A minibinder for a DUF5758 domain-containing protein

The surface this binder covers is a patch of strands and neighbouring loops on a DUF5758 domain-containing protein from Eubacteriales. It mixes hydrophobic side chains with polar groups and a lysine. The binder is a helical protein of 94 residues. All structures and binding outcomes here come from computation, and none is a measurement.

The target sequence is: MKVLVFFKLYCPETGAFIGYKKCFNFRMVQLLIPSDAKRVSATSNACRCDKAKVLSITSIDGRESFKSARAYADENFIYIVGETIVAEDFNENRWKESTTGIHFFLTREEAIGYL

The starting binder is: SAIDRLINSQLDEVEADLKAAETPGEIQQVLQKLFGYMLDNFDDITEKQLKTFESLLSRIEKKMGGRRSPMFIHTSFQMKSVLGIIRQNIKDAN

Modelled complex:
């Protein structure tokens, strides 16, 4: 059976696109995933990539802007506006959903729903 | 420069595609192409080119009119957000 061969990525399979990630203190991080970034998803709307540029960080309602945001999973990891993050230990196995890489969602609404 | 010529060529392509686009699906694809070029060249867009990106987005929205799907609205909103970031970056560099 080749069922897995027909299961497309939730995120765009090619090209650059925008992703979103919720961080501590109700901060929303907007990411540019560049065209040469590796990107994967398994069976849910949660996606991972090996590199991304931080475009903006705002309050959930978008009315306030911040320069940084602290990630939930690693208290020492901080997203900073203008910086490109590279996950050098990125795991390309798309079926390991809780593994290394930059985790993101395609919409703000999806990112807000993530706990 | 070579980068300037590439971006200008991409913008000319988008303008030609917009003029030829007839269906909402074709207009949606023009928007996706324009946004893709903008993201690919995020750090290299000049002020003159930024104005062209803005003009093309406005023309795309006008041509789509009231036929805007949720996907079109979402993509247009994202592009406006990124245009604002690029404009601020140019302002900060000057």
């Amino acid at each position: 059976m080749k069922v897995l061969v027909f299961f497309k990525l939730y995120c765009p399979e090619t090209g650059a696109f925008i992703g979103y990630k919720k961080c501590f203190n109700f901060r929303m991080v907007q990411l540019l995933i560049p065209s040469d970034a590796k990107r994967v998803s398994a069976t849910s709307n949660a996606c991972r990539c090996d590199k991304a540029k931080v475009l903006s960080i705002t309050s959930i309602d978008g009315r306030e802007s911040f320069k940084s945001a602290r990630a939930y999973a690693d208290e020492n990891f901080i997203y900073i506006v203008g910086e490109t993050i590279v996950a050098e230990d990125f795991n390309e196995n798309r079926w390991k959903e809780s593994t290394t890489g930059i985790h993101f969602f395609l919409t703000r609404e999806e990112a807000i729903g993530y706990l | 420069s070579a980068i300037d010529r590439l971006i200008n060529s991409q913008l000319d392509e988008v303008e030609a595609d917009l003029k030829a686009a007839e269906t909402p699906g074709e207009i949606q694809q023009v928007l996706q192409k324009l946004f893709g070029y903008m993201l690919d060249n995020f750090d290299d867009i000049t002020e003159k080119q930024l104005k062209t990106f803005e003009s093309l987005l406005s023309r795309i929205e006008k041509k789509m009119g009231g036929r805007r799907s949720p996907m079109f609205i979402h993509t247009s909103f994202q592009m406006k957000s990124v245009l604002g970031i690029i404009r601020q970056n140019i302002k900060d560099a000057n």

The binder's second helix sets F35 and L39 against the target, and the following loop adds F42 and D43. Its fourth helix contributes H74, Q78, S81, V82 and I85. Mutations are always in the binder, and each variant is built on and compared with the baseline, the best design so far.

Do Q78P and I85N together weaken or strengthen the predicted grip? They weaken it greatly, and no reliable bound arrangement emerges. In the baseline, Q78 lies against target I18 and hydrogen-bonds to target Y20, while I85 rests on target L55. Proline cannot make that side-chain hydrogen bond and tends to disrupt helices, and asparagine is a polar partner for a leucine. Either could explain the loss.

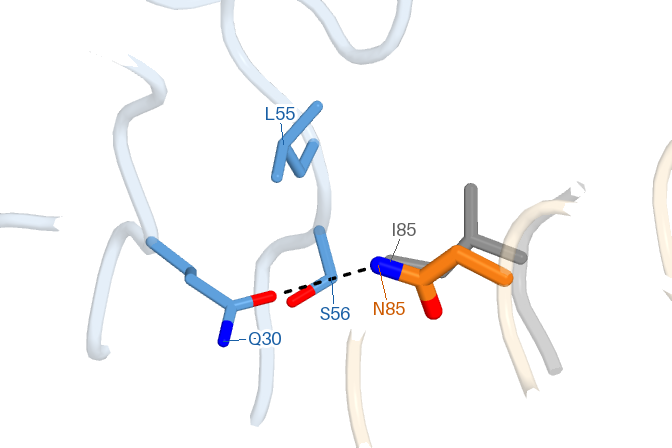
I85N near target Q30, L55 and S56, with the old side chain gray, the new one orange and target residues blue. In every panel, a dashed line is a polar contact in that particular model; the text counts only contacts that most of the models share.

How should the variant with L39F, D40F and V82W rank in predicted binding? Far below the baseline, with its placement uncertain. L39 nestles among target A16, F17, I18 and L32, V82 also meets target I18, and D40 only grazes target A16 and S35. Aromatic rings suit hydrophobic surfaces in general, but these may need more room than the site offers.

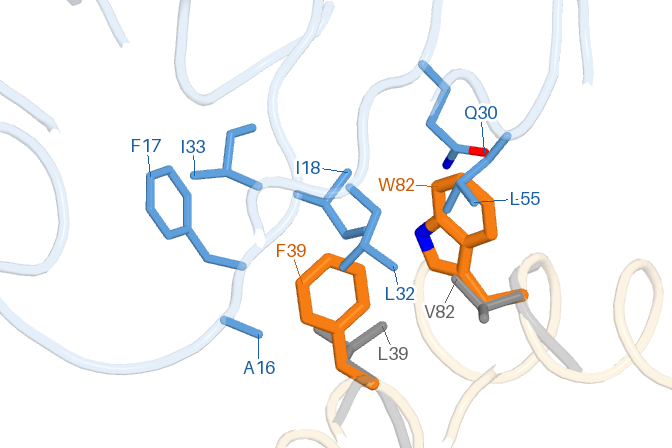
L39F and V82W overlaid on the baseline pose, near target A16, F17, I18 and L32.

Briefly, what do L39F, D40S and F42S do to modelled binding? They impair it severely, leaving no trustworthy complex. The ring of F42 normally covers target L32, K53 and L55, and serine is too small and polar to replace it. Position 39 again gains bulk, so the damage cannot be assigned to one mutation.

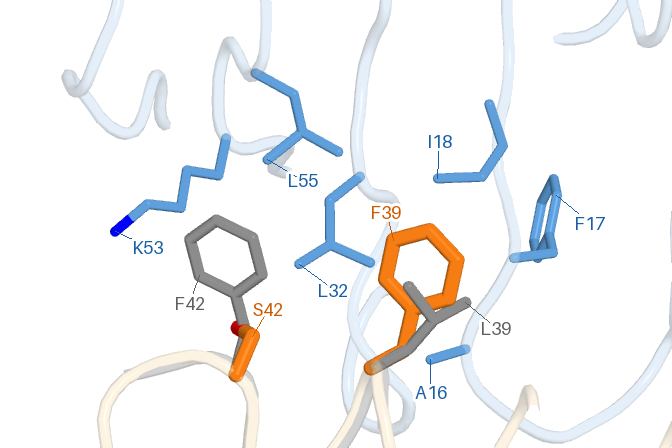
L39F and F42S overlaid on the baseline pose, near target I18, L32, K53 and L55.

What is the predicted binding consequence of D43Q with I85V? Greatly reduced binding, without a settled position on the target. D43 forms a salt bridge with target K53, which neutral glutamine cannot preserve. Valine is one carbon smaller than isoleucine and may reach target L55 less well. The lost charge is a plausible cause, though it is not isolated.

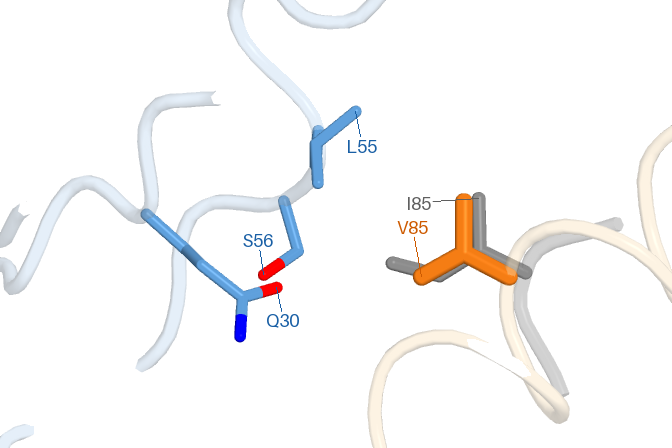
I85V beside target Q30, L55 and S56.

Are D43E, H74W and V82A a gain, a loss or a wash? A large predicted loss, and the docking becomes unreliable. Glutamate keeps the charge that pairs with target K53 but holds it farther out. Tryptophan is much larger than the histidine lying on target T107, and alanine offers target I18 less surface than valine. Keeping the charge is not enough in this combination.

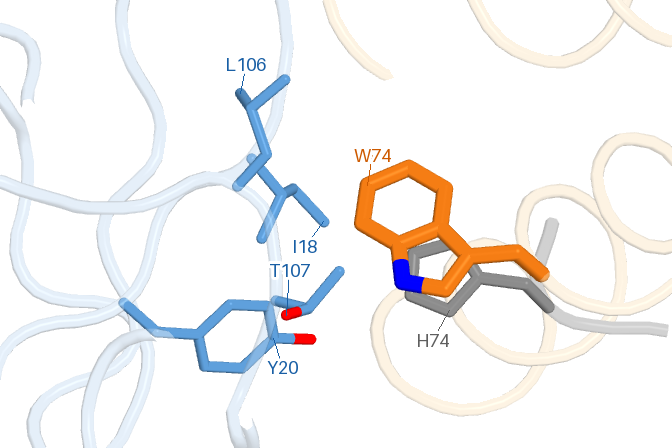
H74W with target I18, Y20, L106 and T107.

Would S81Q with I85T tighten or loosen the modelled hold? They plainly loosen it, although a bound arrangement survives. S81 donates or accepts a hydrogen bond with target Q30, whereas the longer Q81 merely brushes target Y20 and Q30. T85 keeps only a faint contact with target L55. Both contacts fade, which suggests that reach matters alongside polarity.

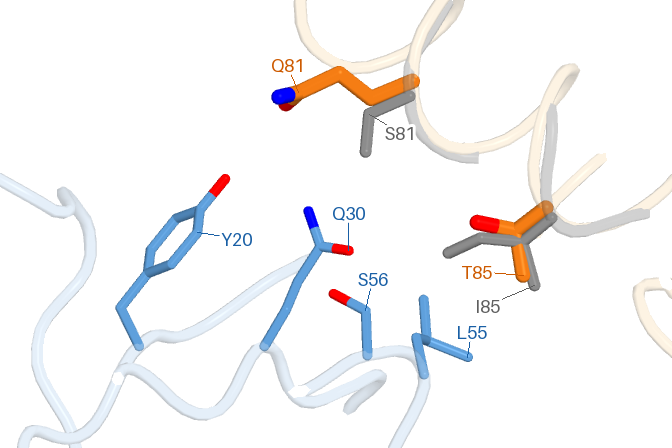
I85T and S81Q near target Y20, Q30, L55 and S56.

Where does the variant with L39I and F42I stand against the baseline? Far below it in predicted binding, with no dependable fit. Both positions stay hydrophobic, but isoleucine branches closer to the backbone than leucine and lacks the broad face of phenylalanine. The patch around target L32, which both original residues touch, seems to need particular shapes.

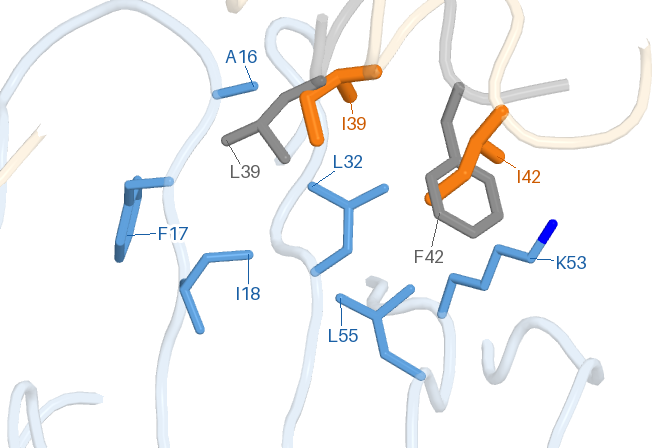
L39I and F42I near target I18, L32, K53 and L55.

In short, how do S81I and I85F affect computed binding? They impair it badly, and the binder cannot be placed with any certainty. Isoleucine has no hydroxyl for the hydrogen bond to target Q30, and phenylalanine brings a rigid ring where I85 meets target L55. A more hydrophobic helix face need not be a better-fitting one.

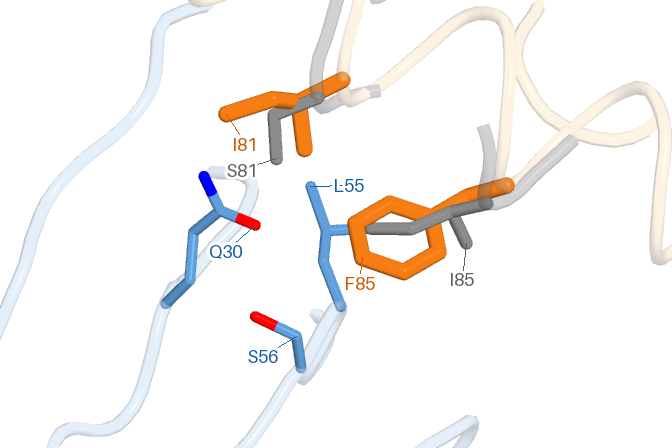
I85F and S81I beside target Q30, L55 and S56.

What follows for binding from L39I with D40T? A steep predicted reduction, with no convincing complex. This time F42 stays intact, and D40 has only a glancing contact with target A16 and S35 to lose. Suspicion falls on the altered shape against target I18 and L32, but both new residues also branch near the backbone, which could unsettle the helix.

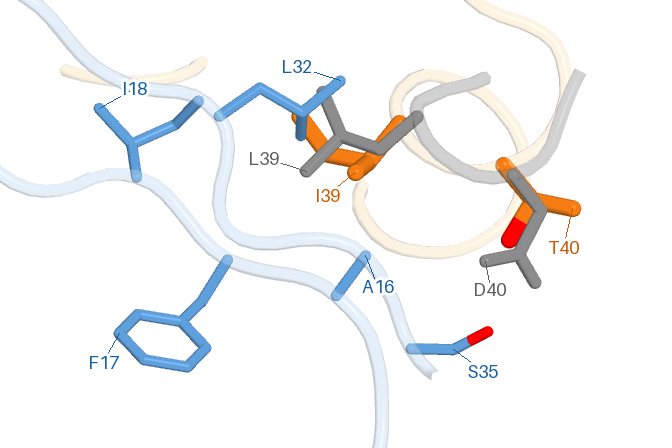
L39I and D40T near target A16, I18, L32 and S35.

As a quick check, do L39M and D40E gain, lose or break even? They lose heavily in the prediction, and the binding mode is unresolved. Both are mild substitutions, since methionine stays hydrophobic and glutamate stays acidic. A flexible methionine may fill the space by target F17 and I18 less snugly than leucine, but the contacts do not explain so large a drop.

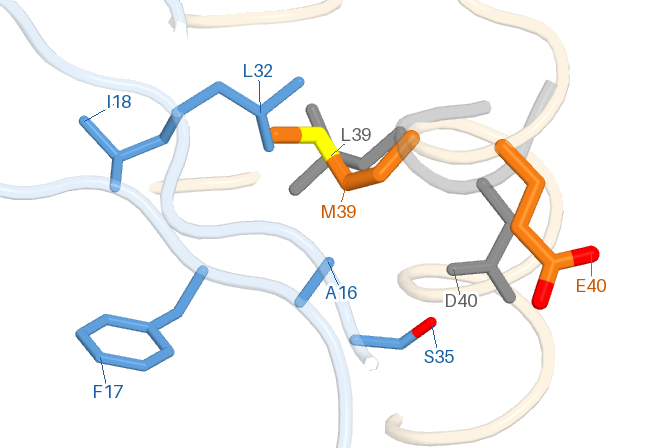
L39M and D40E near target A16, F17, I18 and S35.

Is the expected grip weaker or stronger with L39E and S81I? Much weaker, with no credible docking. Glutamate brings a charge to the hydrophobic cluster around target I18 and L32, where shedding its water would be costly. Isoleucine meanwhile removes the hydrogen bond to target Q30. Each position probably now has the opposite chemistry to what its partners suit.

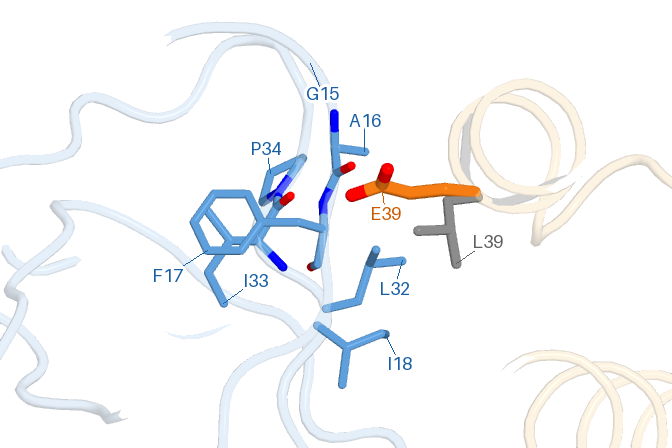
L39E overlaid on the baseline pose, near target A16, F17, I18 and L32.

How does the variant with H74F, I86L and N94Q rank in predicted binding? Above the baseline, and all three mutations are carried forward. F74 lies against target T107 as histidine did, and its less polar ring may suit the threonine's methyl group without the bulk of the earlier tryptophan. Positions 86 and 94 make no lasting target contact before or after. The credit belongs to the set, since none is tested alone.

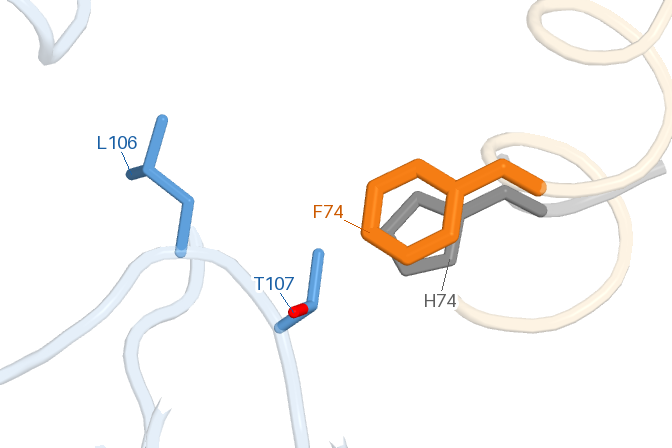
H74F beside target L106 and T107.

Put briefly, what do F35M and I85W mean for modelled binding? They impair it sharply, and no firm placement is found. F35 presses its ring against target I18, and methionine offers a narrower, more flexible surface. Tryptophan is far bulkier than the isoleucine on target L55, so lost contact and crowding are both possible.

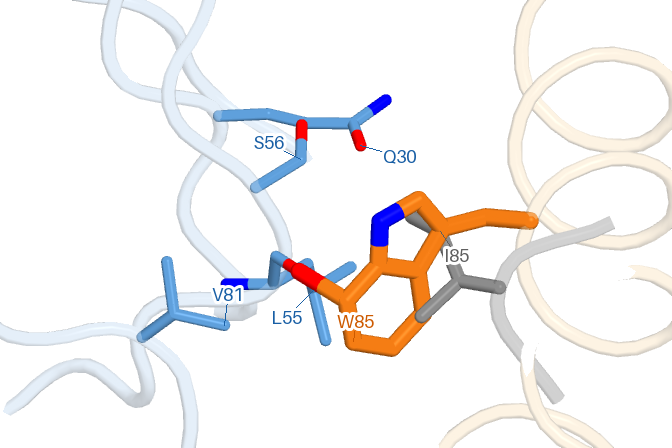
I85W near target Q30, L55, S56 and V81.

How can the effect of F35Y, D40E and D43M be summarised? As greatly reduced predicted binding, with the complex left in doubt. Tyrosine adds a hydroxyl to the ring beside target I18, glutamate lengthens a side chain at the rim, and methionine cannot form the salt bridge to target K53. That last change is the clearest chemical loss, though the others may contribute.

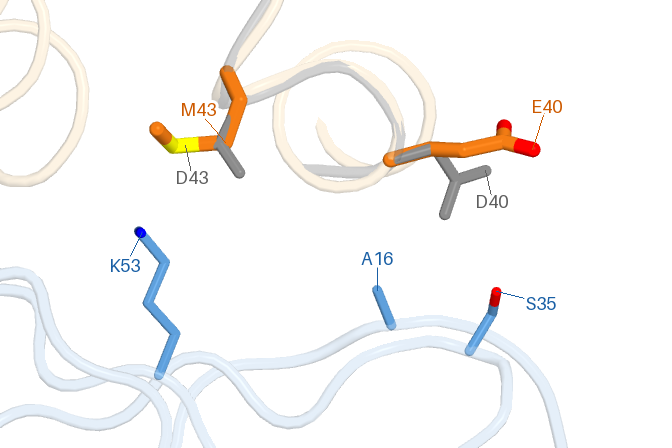
D43M and D40E overlaid on the baseline pose, near target A16, S35 and K53.

Gain, loss or wash for F77E with A93S? A predicted gain, and both mutations join H74F, I86L and N94Q in the baseline. Neither position, both in the fourth helix, touches the target steadily before or after, so contacts do not explain the result. The more polar side chains may suit solvent-facing positions, but that is conjecture.

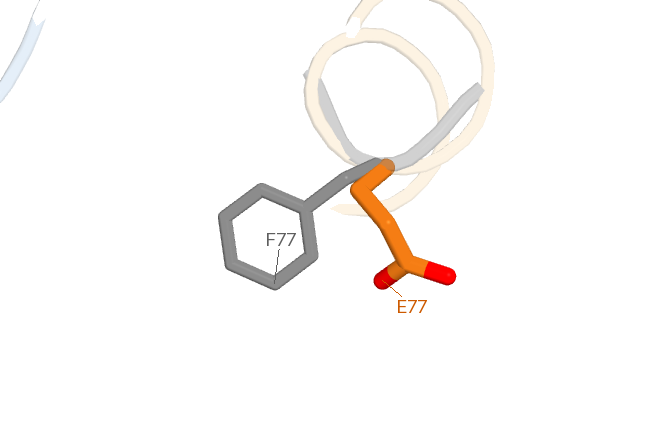
F77E, with no target residue close enough to be drawn.

Do F35D and L39Q strengthen or weaken the computed grip? They weaken it drastically, and the binder finds no clear seat. F35 and L39 both shelter target I18, and L39 also reaches target A16, F17 and L32. An acid and an amide probably make poor replacements for that hydrophobic cover.

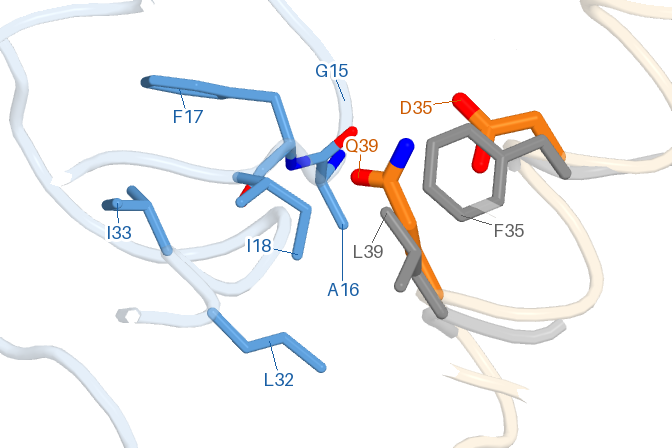
L39Q and F35D overlaid on the baseline pose, near target A16, F17, I18 and L32.

Where should the variant with D40Q, D43Y and S81K be placed in predicted binding? Far below the baseline, without a reliable bound structure. Tyrosine gives up the salt bridge to target K53, and lysine is much longer than the serine that bonds to target Q30. With D40Q, the variant also loses two negative charges and gains a positive one, which may be unwelcome near the target's lysine.

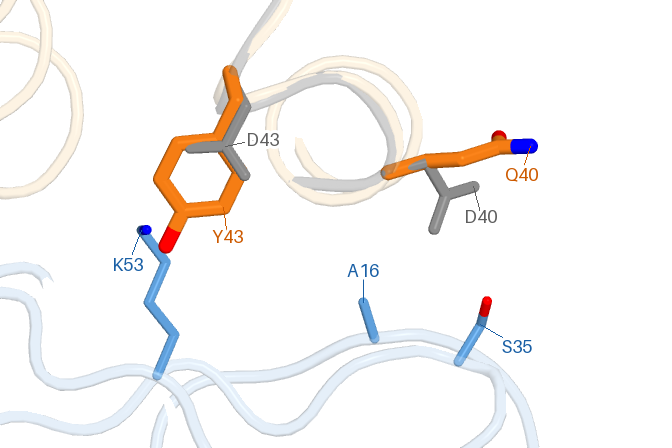
D43Y and D40Q overlaid on the baseline pose, near target A16, S35 and K53.

What do D40S and I85W do to expected binding? They impair it, and by a wide margin, leaving the pose uncertain. Serine replaces an aspartate that only skims target A16 and S35, while tryptophan replaces the isoleucine on target L55. A second large loss involving I85W suggests crowding there, although it is never tested alone.

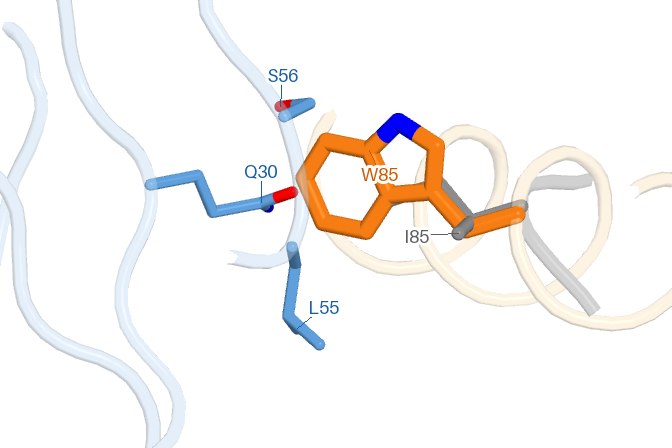
I85W overlaid on the baseline pose, near target Q30, L55 and S56.

The best design overall carries H74F, F77E, I86L, A93S and N94Q. It is predicted to bind better than the start, and its modelled interface is confident. Its sequence is: SAIDRLINSQLDEVEADLKAAETPGEIQQVLQKLFGYMLDNFDDITEKQLKTFESLLSRIEKKMGGRRSPMFIFTSEQMKSVLGILRQNIKDSQ

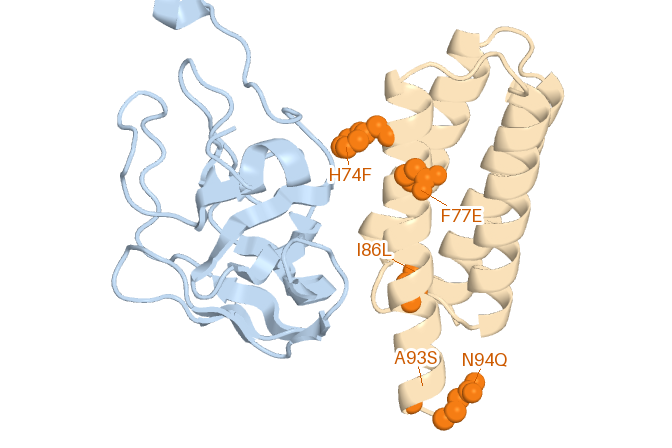
The final complex, with the target pale blue, the binder pale orange and side chains that differ from the start as orange spheres.

For this target, the predictions favor keeping a closely fitted hydrophobic core. Binder F35, L39, Q78 and V82 gather around target I18, with L39 extending to target A16, F17 and L32. Binder F42 covers target L32, K53 and L55, and binder I85 also meets that last leucine. That means aromatic rings at 35 and 42, leucine at 39, and compact branched side chains at 82 and 85. The favored polar partners are binder D43 for target K53, binder Q78 for target Y20 and the small binder S81 for target Q30. Phenylalanine at 74 is accommodated against target T107.

The predictions argue against putting polar groups or extra bulk in the core, removing the salt bridge, or lengthening the side chain at 81. Even conservative swaps at 39 appear only in losing variants, as does every change to the peripheral D40. Because mutations always come in groups, these preferences are inferences. Both predicted gains leave the core and its polar partners intact and change only position 74 and residues without steady target contact.